Substitutions in a minibinder against a bacterial PIN domain nuclease

A tryptophan was the lone aromatic residue at this site on a bacterial PIN domain nuclease, set among short aliphatic side chains, loops and a few charges. The binder was a helical miniprotein of 88 residues. All structures and outcomes described here were computed rather than measured.

Target sequence: MRLLLDTQVALWWLTASPRLSKSSRELMVRSPCAVSVASVWEVDLKHRLGKLPIAPGRFRDEMRSAGATVLSVIDEHVLTRVKAAESHRDPFDRLLLSVAEAENFVLLTADTALIALGRQEPRLPIRNA

Starting binder: SAKERIKEVVKMVDRLFERDEGGLFSKMYKKVKKLYKKALKEKDDNKKLALHLEMHRVAREYLDKQGVPKANVPLAFAEIKKRIEAEV

Computed backbone of the complex, before any changes:
Amino acid sequence: MRLLLDTQVALWWLTASPRLSKSSRELMVRSPCAVSVASVWEVDLKHRLGKLPIAPGRFRDEMRSAGATVLSVIDEHVLTRVKAAESHRDPFDRLLLSVAEAENFVLLTADTALIALGRQEPRLPIRNA
Amino acid sequence: SAKERIKEVVKMVDRLFERDEGGLFSKMYKKVKKLYKKALKEKDDNKKLALHLEMHRVAREYLDKQGVPKANVPLAFAEIKKRIEAEV
């Protein structure tokens, strides 16, 4: 199993947050972990808005130092469509799900809307953090 | 298994603590604990997160210098933070 972390889960991992469940920690220990440059871009937007205190370059560097692969965004990620997620309002979440589909990752997320979608559509590569 | 690897990381943190070469573990530990105490008192979510990120940076810098594999750094930091939480 190869894990793609959303931005929130990545931050929980970096900070050893108790919000990251024990089972998710154990899964992350035994699984290759990645973050997308899409999450680096989300950090940039939130940082500019004053909603995150970490600059995007530092986020990328810290994730790399923590042993995660940092994935470039390529045209296949953008062009891969996940029909069940088309009504989901967060474009970063939609892109992350497309990356997971295209690259054979499981998206590890704390987003309640994505978790609910994964329950409705079990074939989707979504796992609750 | 993940549980065995976590136990191995805990033992490694014990060895770093016990050996404390040059007082470097103690220096890192005191700094992370000071940041943790600050974070407990901080009401602003962004400033609180910044303090937790600084704790990670301080611990990672130490762990990297000790040769801890990158994949084990998050686990080692979690153990260090857990011990600090128990003391506070």

At the start, binder helix 1 rested against target E26 and V29, helix 3 ran past target P53, L14 and E62, and helix 4 covered target W13, T15 and A16. Each mutant was made from the best binder so far, called the parent.

1. For K3->E + L49->Y + A50->M, the takeaway was much weaker predicted binding. Binder position 3 let go of target E26. The tyrosine kept the leucine's contact with target P53, reached T15 and hydrogen-bonded to the L11 backbone, while the methionine extended to target I54. Binder L53, however, lost target T15. The added contacts brought no net benefit, and no single substitution could be blamed.

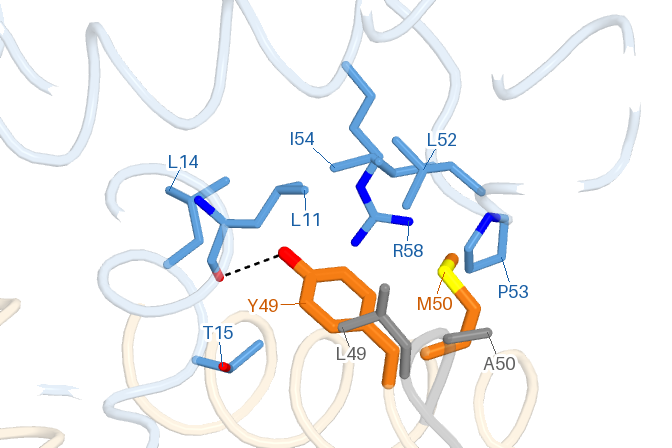
L49->Y and A50->M near target L11, T15, P53 and I54, with old side chains gray, new ones orange and target residues blue. Only one of the repeated predictions is pictured each time, with dashes for its possible hydrogen bonds; the text goes by what most predictions agree on, which may be fewer bonds.

2. I6->V was expected to leave binding about as it was. The helix 1 isoleucine had only grazed target E26 and V29, and the shorter valine made no lasting contact. Binder K3 also came off target E26, which suggested that this contact mattered little. The parent was kept.

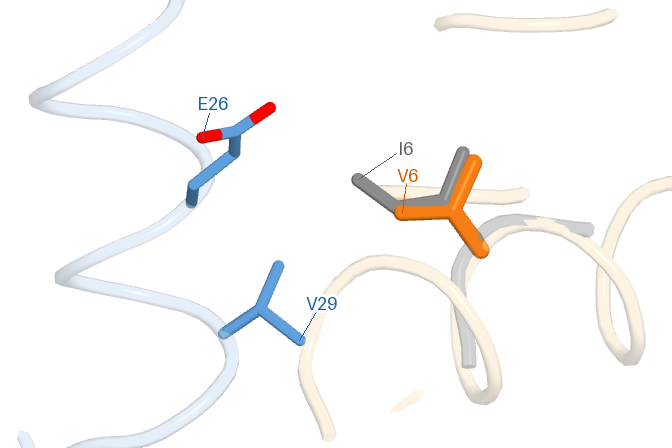
I6->V beside target E26 and V29.

3. Once L53->E was introduced, the modelled interaction weakened sharply. The helix 3 leucine had nestled against target L14, T15 and I54. Glutamate retained only I54 from that patch and formed a salt bridge with target R58, and the binder adopted a different pose. The ion pair probably could not repay the cost of putting a charge on a largely nonpolar surface.

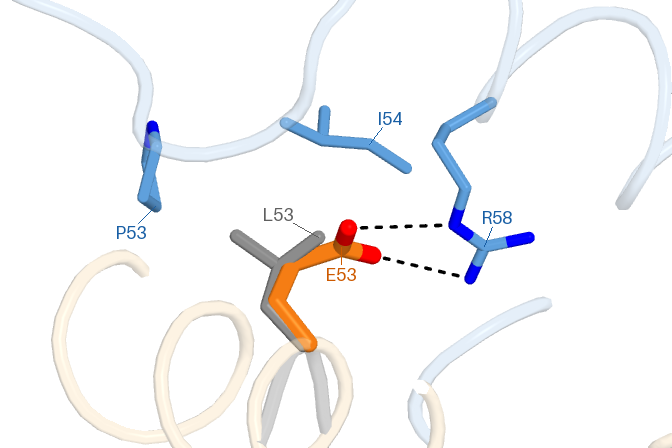
L53->E with target P53, I54 and R58, the old binder laid onto the new pose.

4. The prediction for I6->L was that binding held steady. Leucine skimmed target E26 and V29 just as isoleucine had, and binder K3 again lost target E26. Together with the valine result, this suggested that the exact aliphatic shape was unimportant here. The substitution was not retained.

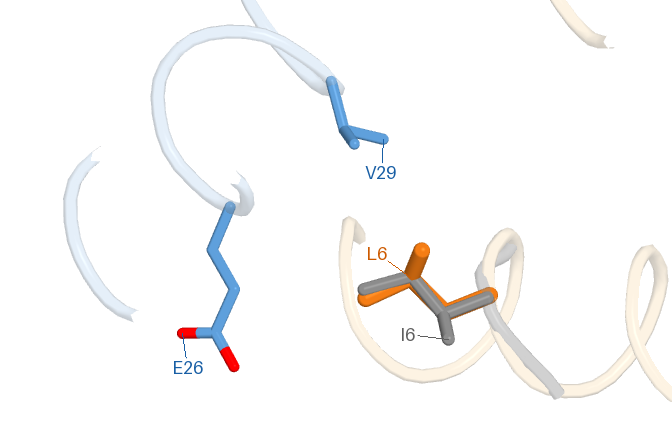
I6->L beside target E26 and V29.

5. F77->A + A78->V + K81->L was expected to weaken binding greatly. In the parent's helix 4, F77 lay over target T15 and A16, A78 brushed target A16 and R25, and K81 hydrogen-bonded to the target T15 backbone. The mutant could not be placed reliably on the target. Removing both a ring and a hydrogen-bond donor plausibly loosened this helix, though the effects were not separated.

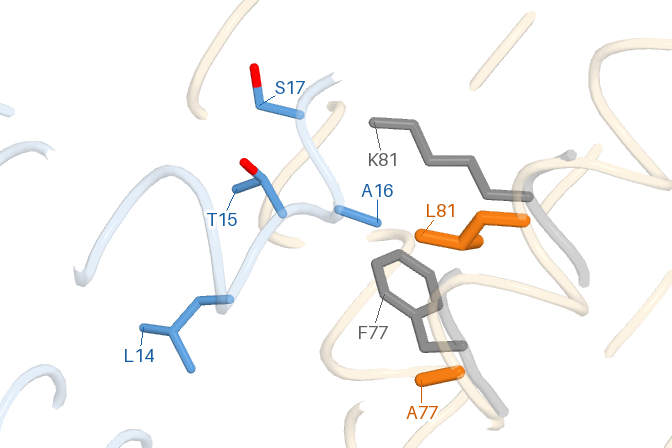
F77->A and K81->L near target T15 and A16, the mutant laid onto the parent's pose.

6. With A2->F + L49->Y + L75->F in place, the predicted interaction became far weaker, and no trustworthy binding orientation emerged. Binder A2 had contacted target E26 and V29, binder L75 shared that valine, and binder L49 met target P53. Three new aromatic rings may have crowded the interface. L49->Y had now appeared in two poor mutants, but never alone.

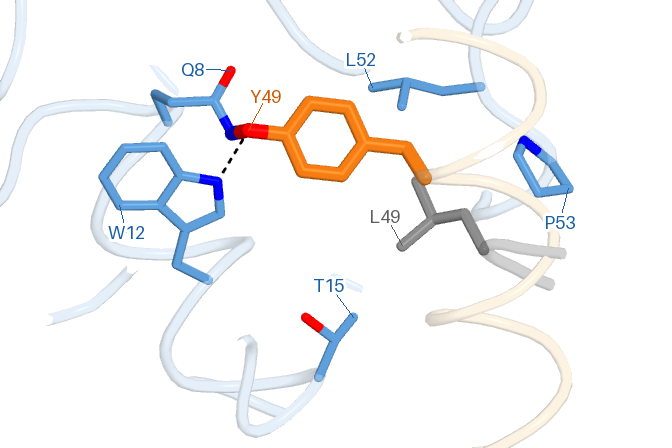
L49->Y with target Q8, W12, T15, L52 and P53.

7. For K70->P, the takeaway was better predicted binding. The lysine had leaned on target S65, whereas proline only skirted target S65 and A66. The gains lay elsewhere: binder L53 reached target P53, and binder R60 hydrogen-bonded to target S65. Proline restricts the backbone and often suits the start of a helix, so it may have settled helix 4 and its neighbour. This mutant became the parent.

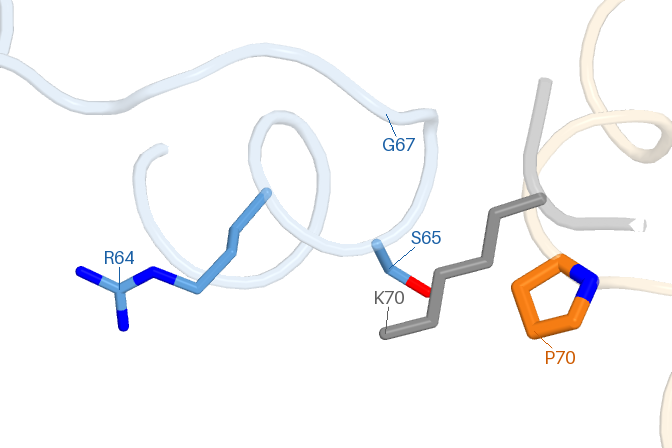
K70->P near target R64, S65 and G67.

8. I6->L + A71->K + K81->R was expected to weaken binding. Binder position 6 stayed marginal. The lysine reached target G67, where alanine had only grazed S65 and A66, and the arginine kept the hydrogen bond to the target T15 backbone while adding contact with A16. Binder N46 also picked up target K51. These contacts did not explain the decline.

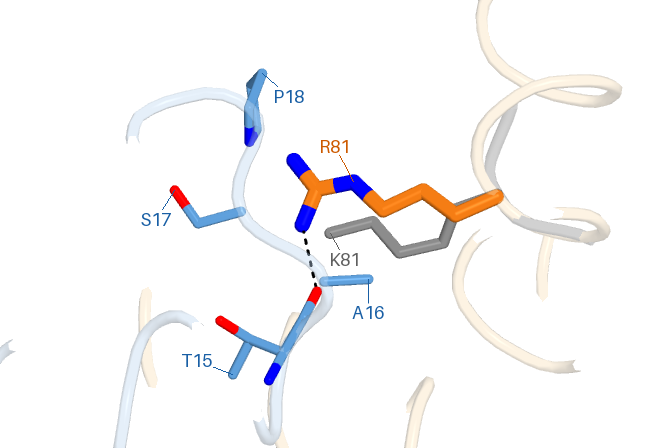
K81->R beside target T15, A16, S17 and P18.

9. Once A71->S was introduced, the computed interaction persisted essentially unaltered. Serine, like alanine, made only glancing contact with target S65 and A66, and its hydroxyl found no hydrogen bond across the interface. Either small residue seemed acceptable at this edge, and the alanine stayed.

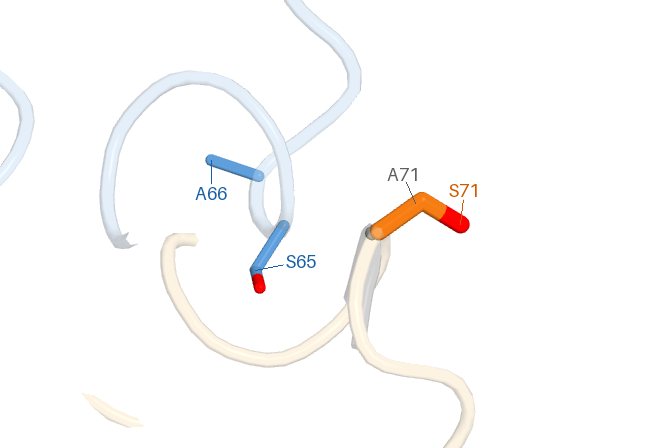
A71->S beside target S65 and A66.

10. The prediction for A2->R was a large loss of binding. Alanine had fitted against target E26 and V29. Arginine kept V29 but, instead of pairing with the glutamate, lay against target R30. Its bulk, perhaps compounded by the neighbouring positive charge, seemed ill suited to the close approach of helix 1.

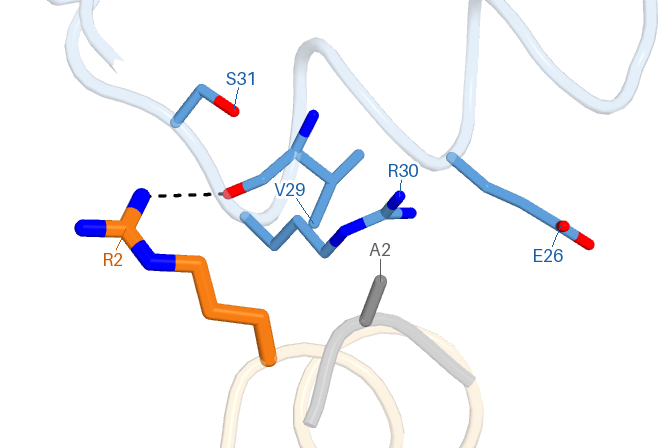
A2->R with target E26, V29, R30 and S31.

11. A50->G + H56->F + D64->E was expected to improve binding. Glycine largely withdrew from target P53. Phenylalanine met target L14 and E62, as histidine had in the parent, but offered the leucine a more hydrophobic ring. The longer glutamate hydrogen-bonded to target S65, where aspartate had made no stable contact. Binder I6, N46 and L53 gained contact with target V29, L52 and L14, respectively, while the two contacts gained with K70->P disappeared. The credit belonged to the set, and all three substitutions joined P70 in the new parent.

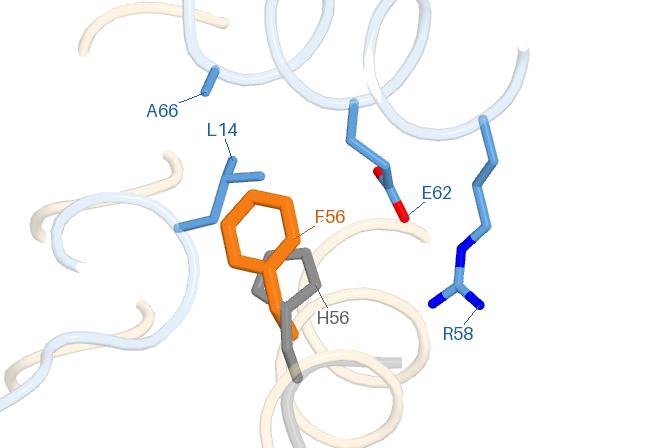
H56->F among target L14, R58, E62 and A66.

12. With L49->K + R57->E + R60->N in place, the modelled interaction weakened greatly. Lysine still touched target P53. The glutamate turned a like-charge approach to target R58 into a salt bridge, but sat near the equally negative target E62. Asparagine reduced the salt bridge with target E62 to a hydrogen bond and left target S65. Binder I6 and N46 also lost packing. The new ion pair apparently did not compensate for these changes.

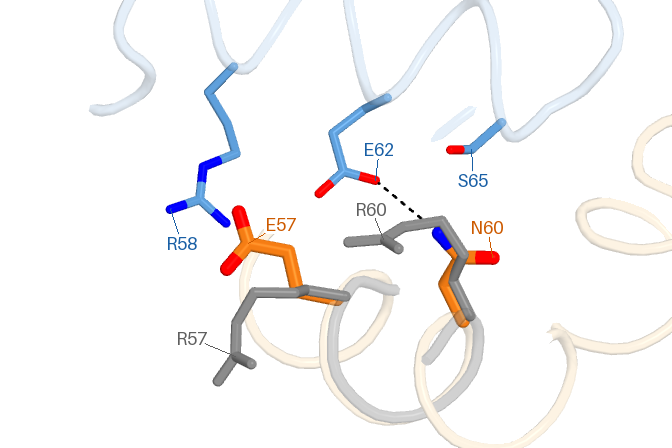
R57->E and R60->N with target R58, E62 and S65.

13. For L53->V + P74->V + F77->L, the takeaway was far poorer predicted binding. Binder V53 no longer reached target L14, binder V74 kept target W13 but traded A66 for L14, and binder L77 still covered target T15 and A16. The pose shifted, bringing binder D45 into a salt bridge with target R19, while helix 1 lost contacts, including the hydrogen bond from its R5 to the target V29 backbone. Reshaping the central packing seemed to have unsettled the edge too.

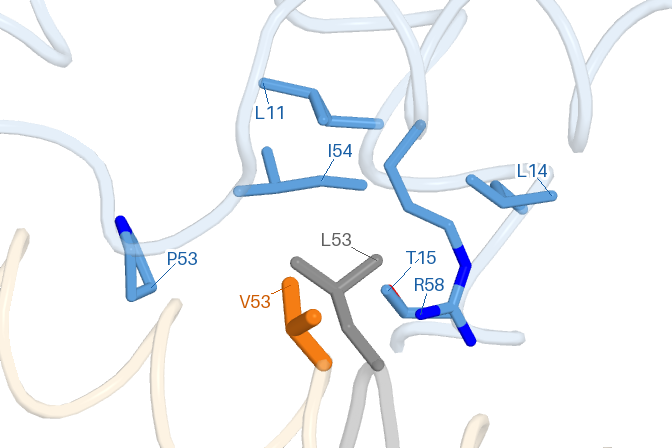
L53->V among target L14, T15, P53 and I54.

14. F56->N was expected to weaken binding. Asparagine still touched target L14 and replaced the ring's contact with target E62 by a hydrogen bond. However, binder L53 lost target L14, and binder E54 lost its salt bridge to target R58. This single substitution suggested that a large nonpolar ring supported the surrounding interface better than a small amide.

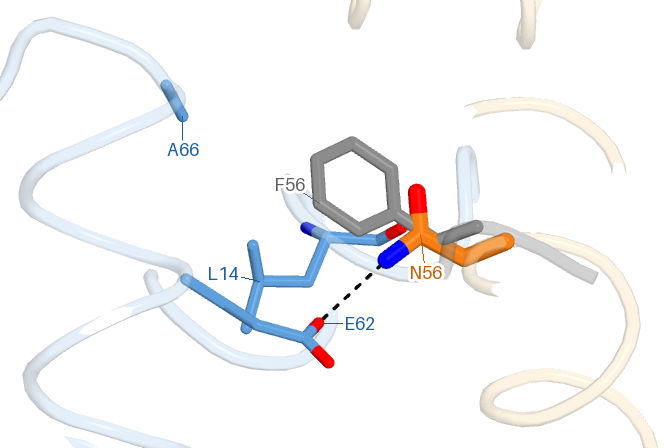
F56->N with target L14, E62 and A66.

15. Once I6->T + G50->E + F77->I was introduced, predicted binding fell steeply, and the binder's placement became uncertain. In the parent, I6 had touched target V29, G50 had sat near target P53, and F77 had covered target T15 and A16. Added polarity or loss of the ring could have been responsible, but there were no dependable new contacts to judge by.

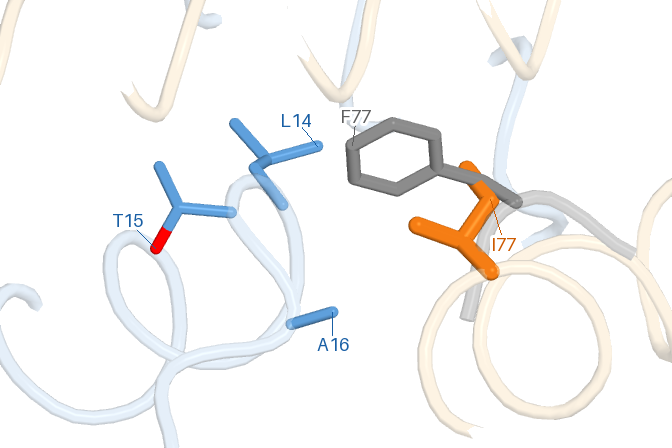
F77->I near target L14, T15 and A16.

16. The prediction for A2->Y + H52->S + P70->W was a severe deterioration in binding. Tyrosine retained target E26 and V29, serine retained target T15, and tryptophan settled against target G67, which proline had only brushed. Binder I6, N46 and R60 lost packing against target V29, P53 and E62, respectively. Bulk at the edges may have eased the surfaces apart, although losing the histidine or proline could also have contributed.

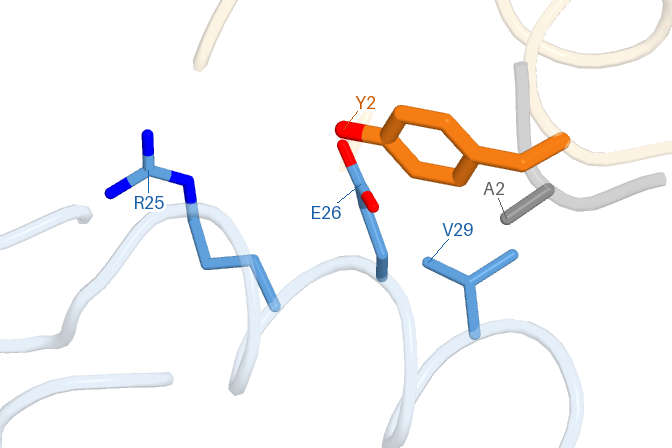
A2->Y beside target R25, E26 and V29.

17. R60->Y was expected to weaken binding greatly. Tyrosine lay against target S65 and hydrogen-bonded to it, but could not replace the arginine's salt bridge with target E62. Binder E64 lost its own bond to that serine, and binder L75 came off target W13. Like the earlier mutant containing R60->N, this pointed to the value of a positive charge opposite target E62.

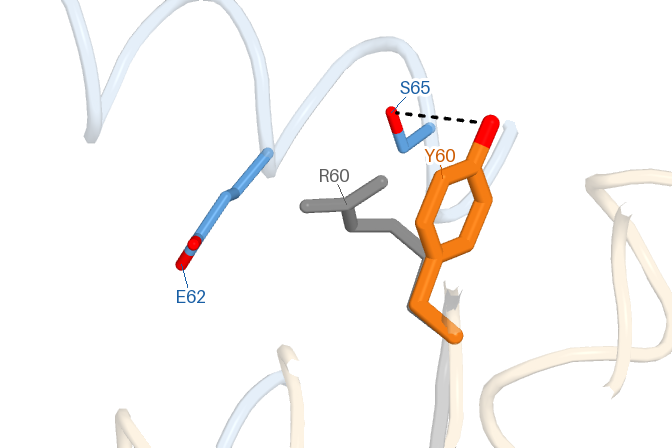
R60->Y with target E62 and S65.

18. With R57->N in place, the computed interaction weakened. The arginine had sat close to target R58, and asparagine removed that apparent repulsion without making a lasting contact of its own. Yet binder E54 lost its salt bridge to target R58, and binder L53 and R60 lost target L14 and S65, respectively. The arginine may have helped to position its neighbours on helix 3.

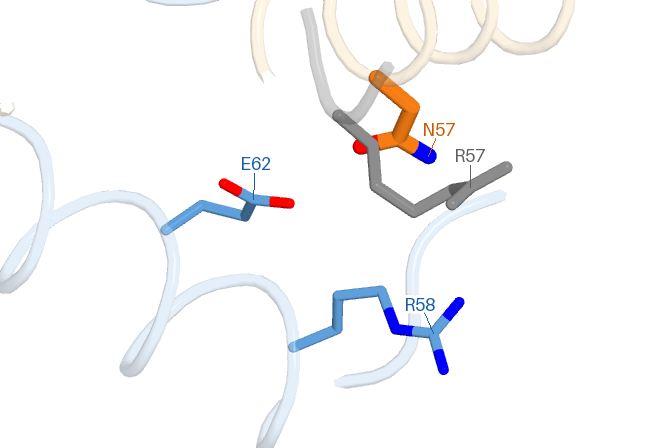
R57->N near target R58 and E62.

The best design was mutant 11, carrying A50->G + H56->F + D64->E + K70->P. It was predicted to bind far better than the starting binder, with a confidently modelled interface.

Final binder: SAKERIKEVVKMVDRLFERDEGGLFSKMYKKVKKLYKKALKEKDDNKKLGLHLEMFRVAREYLEKQGVPPANVPLAFAEIKKRIEAEV

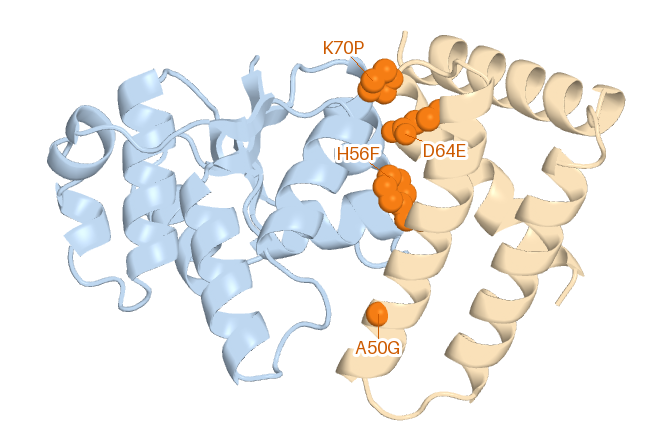
The final complex, with the target pale blue, the binder pale orange and side chains that differ from the start as orange spheres.

Against this target, the predictions favored a hydrophobic centre on binder helix 3: leucine at 53 against target L14, T15 and I54, and phenylalanine at 56 against target L14. Beside it, they favored arginine at binder position 60 to pair with target E62, and retention of binder R57 despite the nearby like charge. The best design also paired binder E54 with target R58 and binder E64 with target S65, though neither glutamate was tested alone.

On helix 4, the predictions favored proline at 70. Binder P74 and L75 covered target W13, and binder F77 covered target T15 and A16; every mutant that altered these three nonpolar residues fared much worse, always with other substitutions present. Binder R5, N46 and K81 supplied hydrogen bonds to the target backbone. Helix 1 did best with a small alanine at 2, while binder positions 6 and 71 tolerated conservative single changes. The things to avoid were a negative charge at binder position 53, a small polar residue at 56, loss of the arginine at 57 or 60, and bulk at 2, even when the replacement offered a new contact.